Engineer: What is the target?

Analyst: It is coiled-coil-helix-coiled-coil-helix domain-containing protein 7 from Ciona intestinalis, or possibly one domain of it.

Engineer: The target sequence is: MAGKKTTNYFNRDVNPCVEEQKESIACLEGNNYKKDKCNIPFANYQECVGFWKNVSRKRNQQGIQPAIPTLSEQEQIKRFLGDKLPYIALSDS

The starting antibody Fv is: VH: EVKLQQSGAELVKPGASVKLSCTASGFTVIKYYMHWVKQRPGQGLEWIGRIFAFFSFIKYDPKFQGKATITVDMYSNIAYLRLTSLTSEDTAVYYCGRKVRLTLLDLWGAGTTVTVSS VL: DIELTQSPSSVPVTLGESVSISCRSSTSYDDDGGPPTVYWFLQRPGQSPQLLIYYNNARQSGVSDRFSGSGSGTDFTLRISRVEAGDFGVYYCLQPLDDLPTFGSGTKLEIK

Where is the site?

Analyst: It spans helical residues from Lys35 to Lys58 and from Ile77 to Leu81, plus the loop from Asp83 to Ile88. Target residues carry no prefix, H: and L: mark the heavy and light chains, and numbering is sequential along each chain. Every structure and binding effect here is computed, not measured.

Engineer: What does H:S56N + L:G34R do?

Analyst: H:Ser56 in CDR-H2 grazes Lys58, and L:Gly34 in CDR-L1 has no stable partner. The variant is about level with the start by the score, so the start remains the current lead. Asparagine still only grazes Lys58 and arginine just reaches Gln46, apparently adding little.

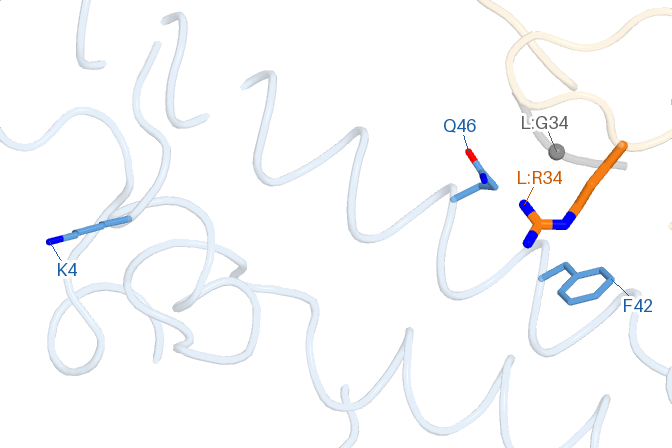
L:G34R near target Phe42 and Gln46, with the old side chain gray, the new one orange and target residues blue. These views use one predicted model apiece and draw its polar contacts as dashes; the text counts only contacts that most of the models share.

Engineer: And H:F54M + H:R101Y + L:G34N?

Analyst: H:Phe54 rests on Phe80 and Leu81, H:Arg101 in CDR-H3 skims Asp83 and Leu85 through Ile88, and L:Gly34 is unengaged. Together the mutations are expected to reduce affinity and are dropped. No reliable pose emerges, so the cause cannot be traced.

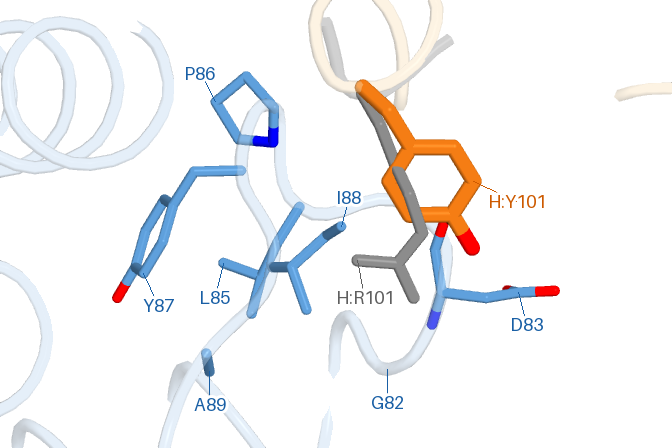
H:R101Y beside target Asp83, Leu85, Pro86, Tyr87 and Ile88.

Engineer: What about H:F55L?

Analyst: H:Phe55 lies against a hydrophobic patch of Phe51, Val55, Ile77 and Leu81. Leucine is expected to enhance affinity, and this becomes the current lead. It packs only against Phe51, while the L:Pro35 backbone gains a hydrogen bond to Gln46. Perhaps the smaller hydrophobe lets the Fv settle more comfortably.

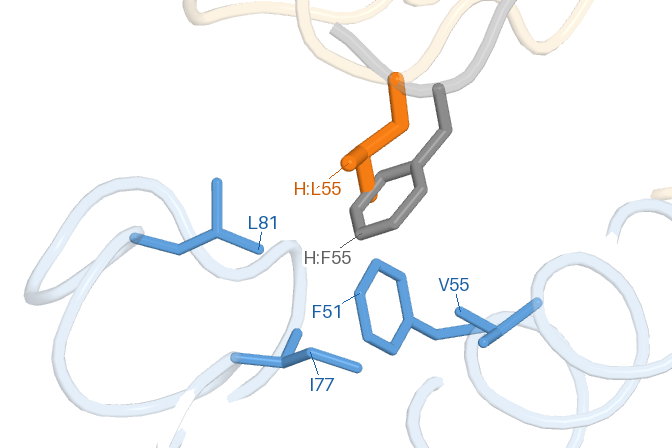
H:F55L with target Phe51, Val55, Ile77 and Leu81.

Engineer: How does L:D98T fare?

Analyst: L:Asp98 in CDR-L3 hydrogen-bonds to Asn54. The variant is inferior by the score and is set aside. Threonine merely brushes Gln46 and Glu47, so losing the bond probably matters in this pose.

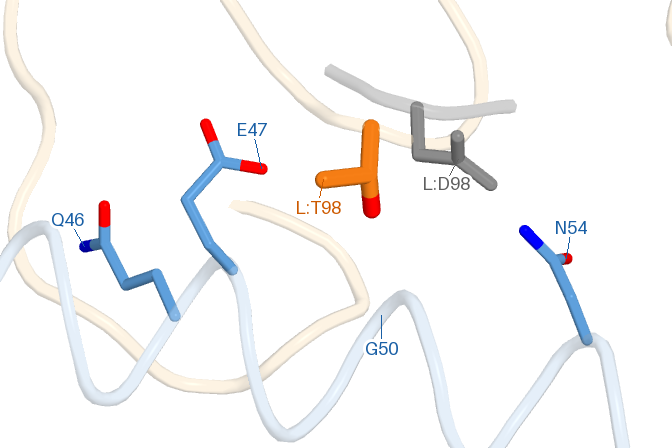
L:D98T with target Gln46, Glu47, Gly50 and Asn54.

Engineer: What happens with H:Y33Q?

Analyst: H:Tyr33 in CDR-H1 packs against Pro86. Glutamine is expected to reduce affinity, so tyrosine stays. The pose becomes uncertain. Aromatic rings stack well on proline, which a flexible amide may be unable to match.

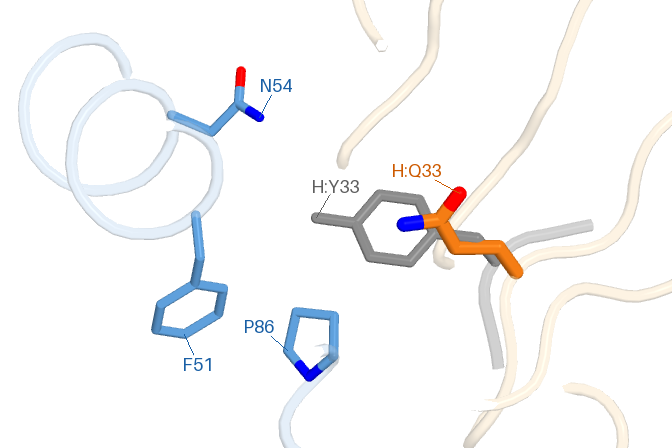
H:Y33Q with target Phe51, Asn54 and Pro86.

Engineer: And L:G34F?

Analyst: L:Gly34 now lightly touches Gln46. By the score the variant is superior, making it the current lead. The ring lies across Tyr45, Gln46 and Val49, likely burying helix surface that glycine leaves open. L:Asp32 also gains a salt bridge to Lys53, though the L:Pro35 bond to Gln46 disappears.

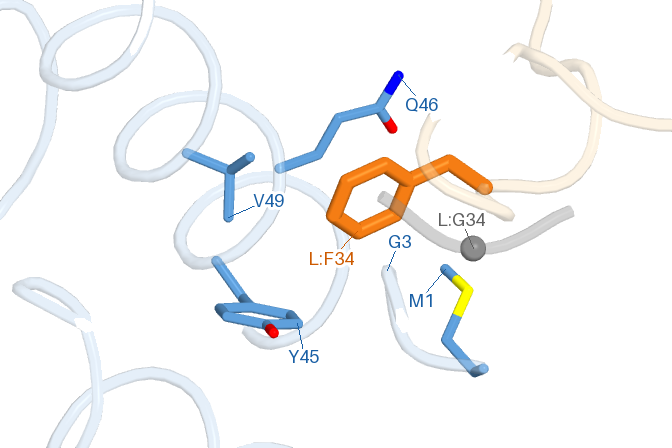
L:G34F with target Tyr45, Gln46 and Val49.

Engineer: What comes of H:F57W + L:D32E + L:F34Y?

Analyst: H:Phe57 contacts Phe51, Asn54, Val55 and Lys58, L:Asp32 pairs with Lys53, and L:Phe34 covers Tyr45, Gln46 and Val49. The combination is expected to reduce affinity sharply and is discarded. It has no dependable pose. Each substitution looks conservative but enlarges a residue already in contact, so crowding is possible.

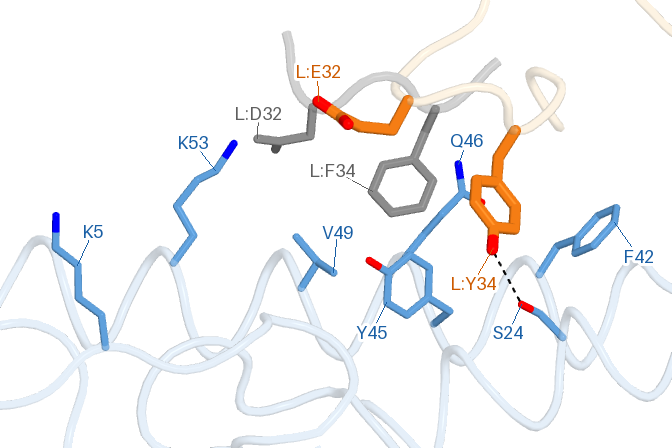
L:F34Y and L:D32E with target Tyr45, Gln46, Val49 and Lys53.

Engineer: How about H:F54Y + L:P35E?

Analyst: H:Phe54 sits on Phe80 and Leu81, while L:Pro35 has no lasting contact. Predicted affinity is essentially unchanged, and neither mutation is kept. Tyrosine preserves the ring's packing, and glutamate forms a salt bridge with Lys35. An exposed ion pair may barely repay the cost of displacing water.

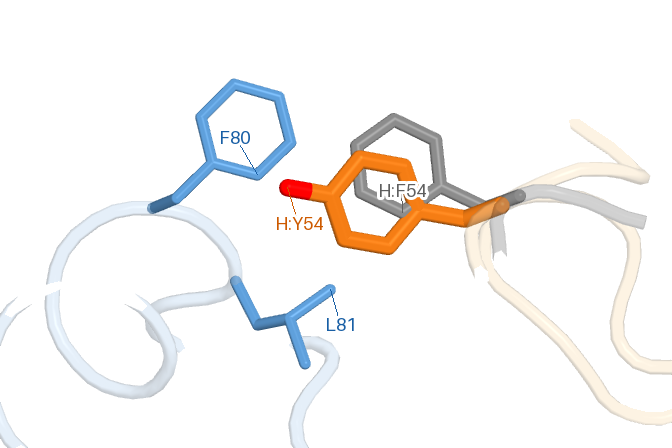
H:F54Y with target Phe80 and Leu81.

Engineer: What does H:L55S do?

Analyst: H:Leu55 packs against Phe51. Serine is far inferior by the score, so leucine remains. The complex cannot be placed with confidence, plausibly because a small polar group cannot cover this hydrophobic patch.

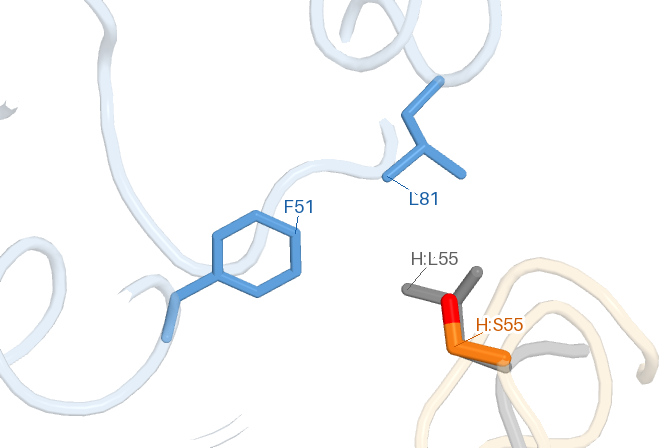
H:L55S with target Phe51 and Leu81.

Engineer: And H:L55S + H:K99S?

Analyst: Besides H:Leu55 on Phe51, this changes H:Lys99 in CDR-H3, which forms a salt bridge with Glu47. The pair is expected to reduce affinity greatly and is rejected. Again the pose is unresolved. H:L55S alone does comparable damage, so this says little about the lysine.

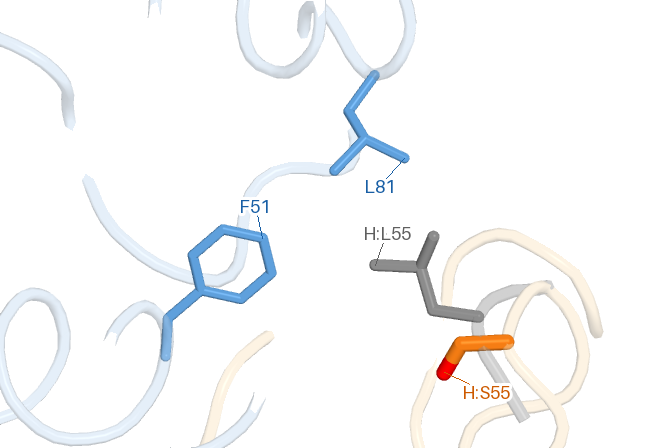
H:L55S with target Phe51 and Leu81, the variant superimposed on the earlier design's pose.

Engineer: What about H:R50F + H:L102F?

Analyst: H:Arg50 grazes Asn54, and H:Leu102 lies against Asn44 and Glu47. The score is about the same, and the current lead stands. H:Phe50 finds no steady partner, while H:Phe102 extends the packing to Ile40 and Ala43. H:Arg101 bonds to the Leu85 backbone, L:Asp32 meets Val49 and L:Tyr55 meets Asn39. However, L:Tyr55 loses its hydrogen bond and packing with Glu47, so gains and losses may cancel.

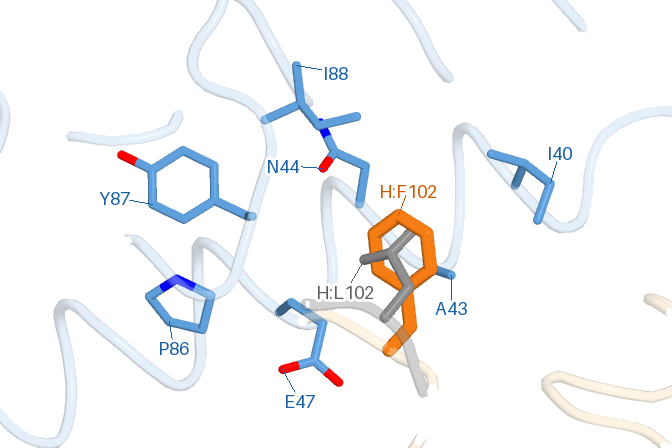
H:L102F with target Ile40, Ala43, Asn44 and Glu47.

Engineer: How does H:K99E + L:D32L turn out?

Analyst: Both original residues form salt bridges, H:Lys99 with Glu47 and L:Asp32 with Lys53. A large drop in affinity is expected, so both are retained. The variant has no trustworthy pose. Glutamate could repel Glu47 and leucine offers Lys53 no countercharge, but their effects cannot be separated.

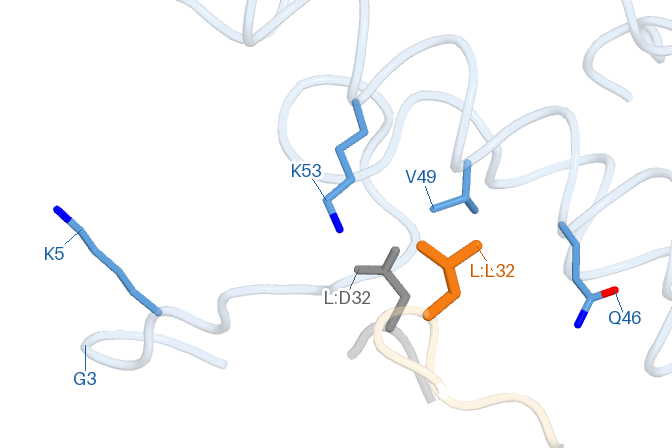
L:D32L with target Gln46, Val49 and Lys53.

Engineer: And H:F54Y + H:F57L + L:D31E?

Analyst: H:Phe54 contacts Phe80 and Leu81, H:Phe57 contacts Phe51, Asn54, Val55 and Lys58, and L:Asp31 has no regular partner. The set is expected to enhance affinity and becomes the current lead. H:Tyr54 keeps its packing, H:Leu57 gives up only Phe51, and L:Glu31 reaches Lys53 for a salt bridge. H:Leu55 now touches Ile77, while H:Lys31 packs against Leu81 and bonds to the Phe80 backbone. A closer CDR-H2 fit and glutamate's longer reach may both help, though no mutation can be credited individually.

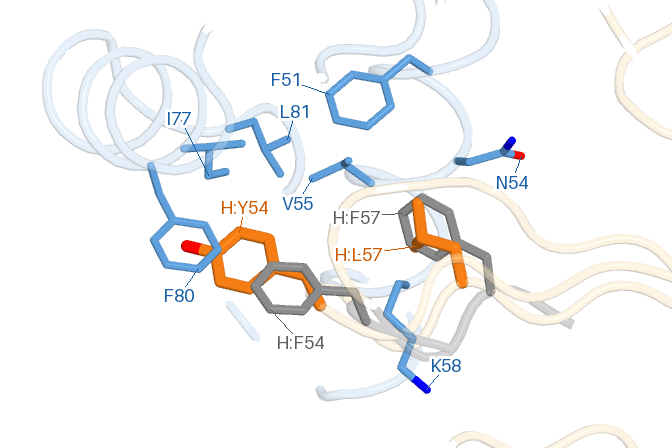
H:F57L and H:F54Y with target Phe51, Asn54, Val55, Lys58, Phe80 and Leu81.

Engineer: What happens with L:D98Y?

Analyst: In the current lead, L:Asp98 only brushes Gly50. The variant is roughly equal by the score and is not adopted. Tyrosine makes no steady contact, although H:Arg101 gains a bond to the Tyr87 backbone. Unlike in the threonine variant, aspartate has no Asn54 bond to lose here, which may explain the tolerance.

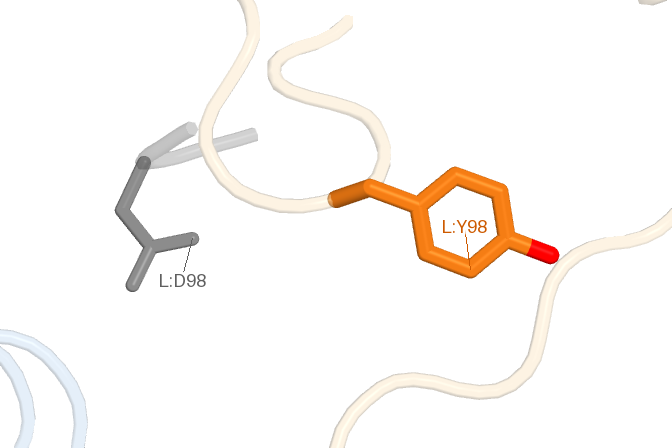
L:D98Y, with the old binder superimposed on the new pose and no target residue near enough to draw.

Engineer: What about L:F34T?

Analyst: L:Phe34 spans Tyr45, Gln46 and Val49. This mutation is expected to reduce affinity, and phenylalanine stays. Threonine holds only Gln46. As with glycine, it seems too small to cover this helix face.

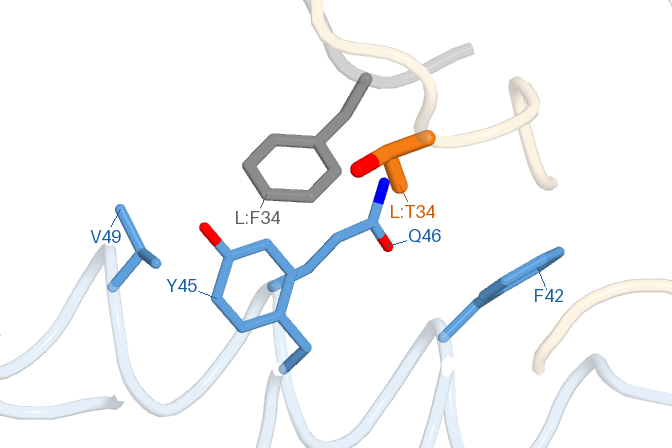
L:F34T with target Tyr45, Gln46 and Val49.

Engineer: And H:L55I?

Analyst: H:Leu55 touches Phe51 and Ile77. Isoleucine proves inferior by the score and is not kept. It retains Phe51 but loses Ile77, perhaps because it branches closer to the backbone. Alongside phenylalanine and serine, this suggests that shape matters here as well as hydrophobicity.

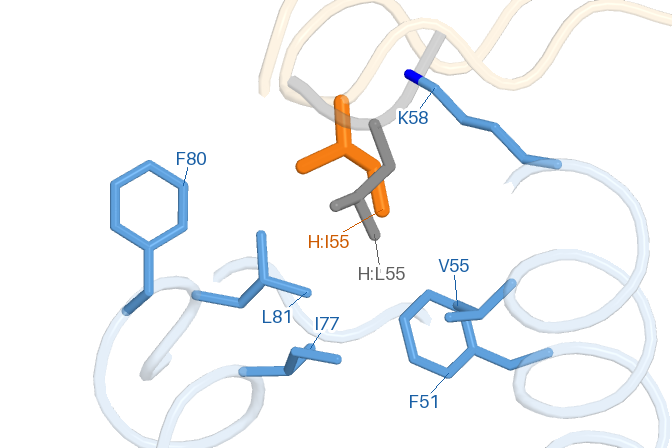
H:L55I with target Phe51, Val55, Ile77 and Leu81.

Engineer: What does L:P35E + L:L100I do?

Analyst: Neither L:Pro35 nor L:Leu100 in CDR-L3 consistently touches the target. The pair is expected to enhance affinity, giving a new current lead. L:Glu35 forms a salt bridge with Lys35, while L:Ile100 stays clear. L:Asp99 gains a hydrogen bond to Asn54 and H:Leu102 reaches Ile40, but H:Arg101 loses a bond to the Asp83 backbone and H:Lys59 approaches the like-charged Arg57. The same bridge brings no gain in the variant with H:F54Y + L:P35E, so the changed background or a loop shift from isoleucine may contribute.

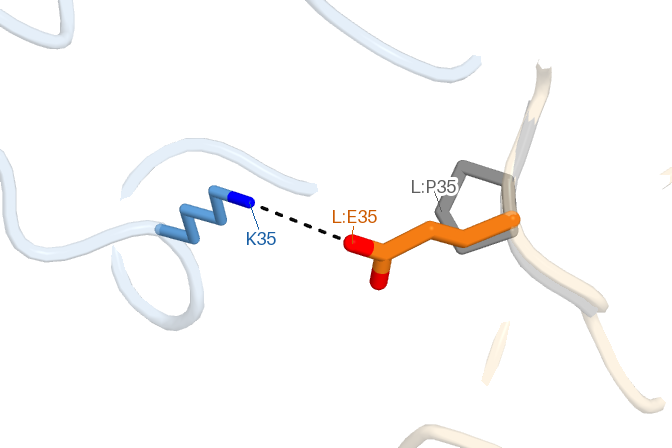
L:P35E with target Lys35.

Engineer: How does H:Y33W + H:Y54W + H:S56V fare?

Analyst: H:Tyr33 hydrogen-bonds to Asn54 and packs against Pro86, H:Tyr54 rests on Phe80 and Leu81, and the H:Ser56 backbone bonds to Lys58. By the score the variant is far inferior, so the current lead holds. H:Trp54 adds Ile77, H:Val56 keeps the bond and packs against Lys58, and H:Arg101 regains the Asp83 backbone. Yet H:Trp33 barely reaches Asn54 and Pro86, and H:Leu55 loses Ile77. The bulkier rings may disrupt better-fitting contacts, though no single mutation is isolated.

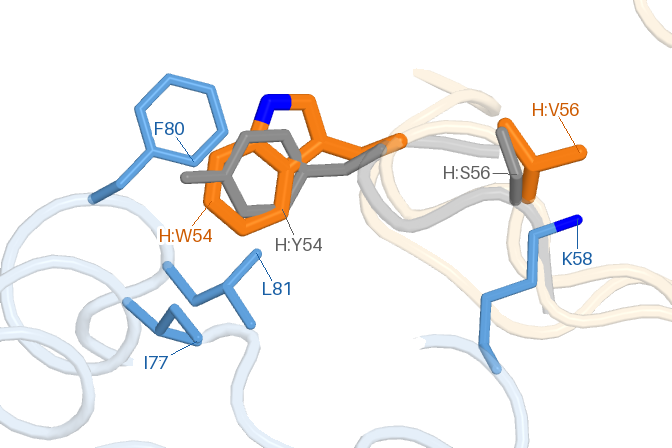
H:Y54W and H:S56V with target Lys58, Ile77, Phe80 and Leu81.

Engineer: Which design is best overall?

Analyst: It carries H:F54Y + H:F55L + H:F57L + L:D31E + L:G34F + L:P35E + L:L100I. It is far superior to the start by the score, and its interface is predicted with confidence.

Its sequence is: VH: EVKLQQSGAELVKPGASVKLSCTASGFTVIKYYMHWVKQRPGQGLEWIGRIFAYLSLIKYDPKFQGKATITVDMYSNIAYLRLTSLTSEDTAVYYCGRKVRLTLLDLWGAGTTVTVSS VL: DIELTQSPSSVPVTLGESVSISCRSSTSYDEDGFEPTVYWFLQRPGQSPQLLIYYNNARQSGVSDRFSGSGSGTDFTLRISRVEAGDFGVYYCLQPLDDIPTFGSGTKLEIK

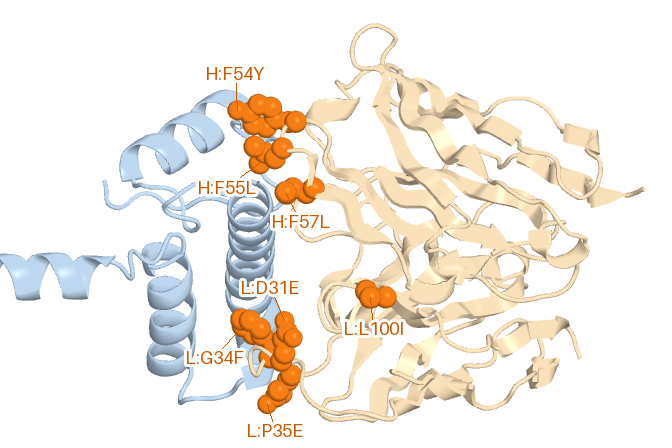
The whole final complex, with the target pale blue, the binder pale orange and side chains that differ from the start as orange spheres.

Engineer: What does this target want from a binder?

Analyst: The predictions favor well-fitted hydrophobes on the patch around Phe51, Val55, Ile77, Phe80 and Leu81. That means leucine at H:55, supported by H:Phe52, H:Leu57 and phenylalanine or tyrosine at H:54. They also favor H:Tyr33 against Pro86 and Asn54, and L:Phe34 across Tyr45, Gln46 and Val49, while H:Leu102 and L:Tyr55 cover Ala43 and Glu47.

The favored design matches charges too, with H:Lys99 facing Glu47 and acidic CDR-L1 residues at L:31, L:32 and L:35 facing Lys53, Arg57 and Lys35. That evidence is less direct, since these positions change only in combinations.

The predictions argue against serine or isoleucine at H:55, glutamine at H:33 and glycine or threonine at L:34. They also disfavor breaking the Glu47 and Lys53 salt bridges together, or enlarging several contact residues at once. Extra contacts alone do not ensure higher predicted affinity, so a new side chain should fit without displacing its neighbors.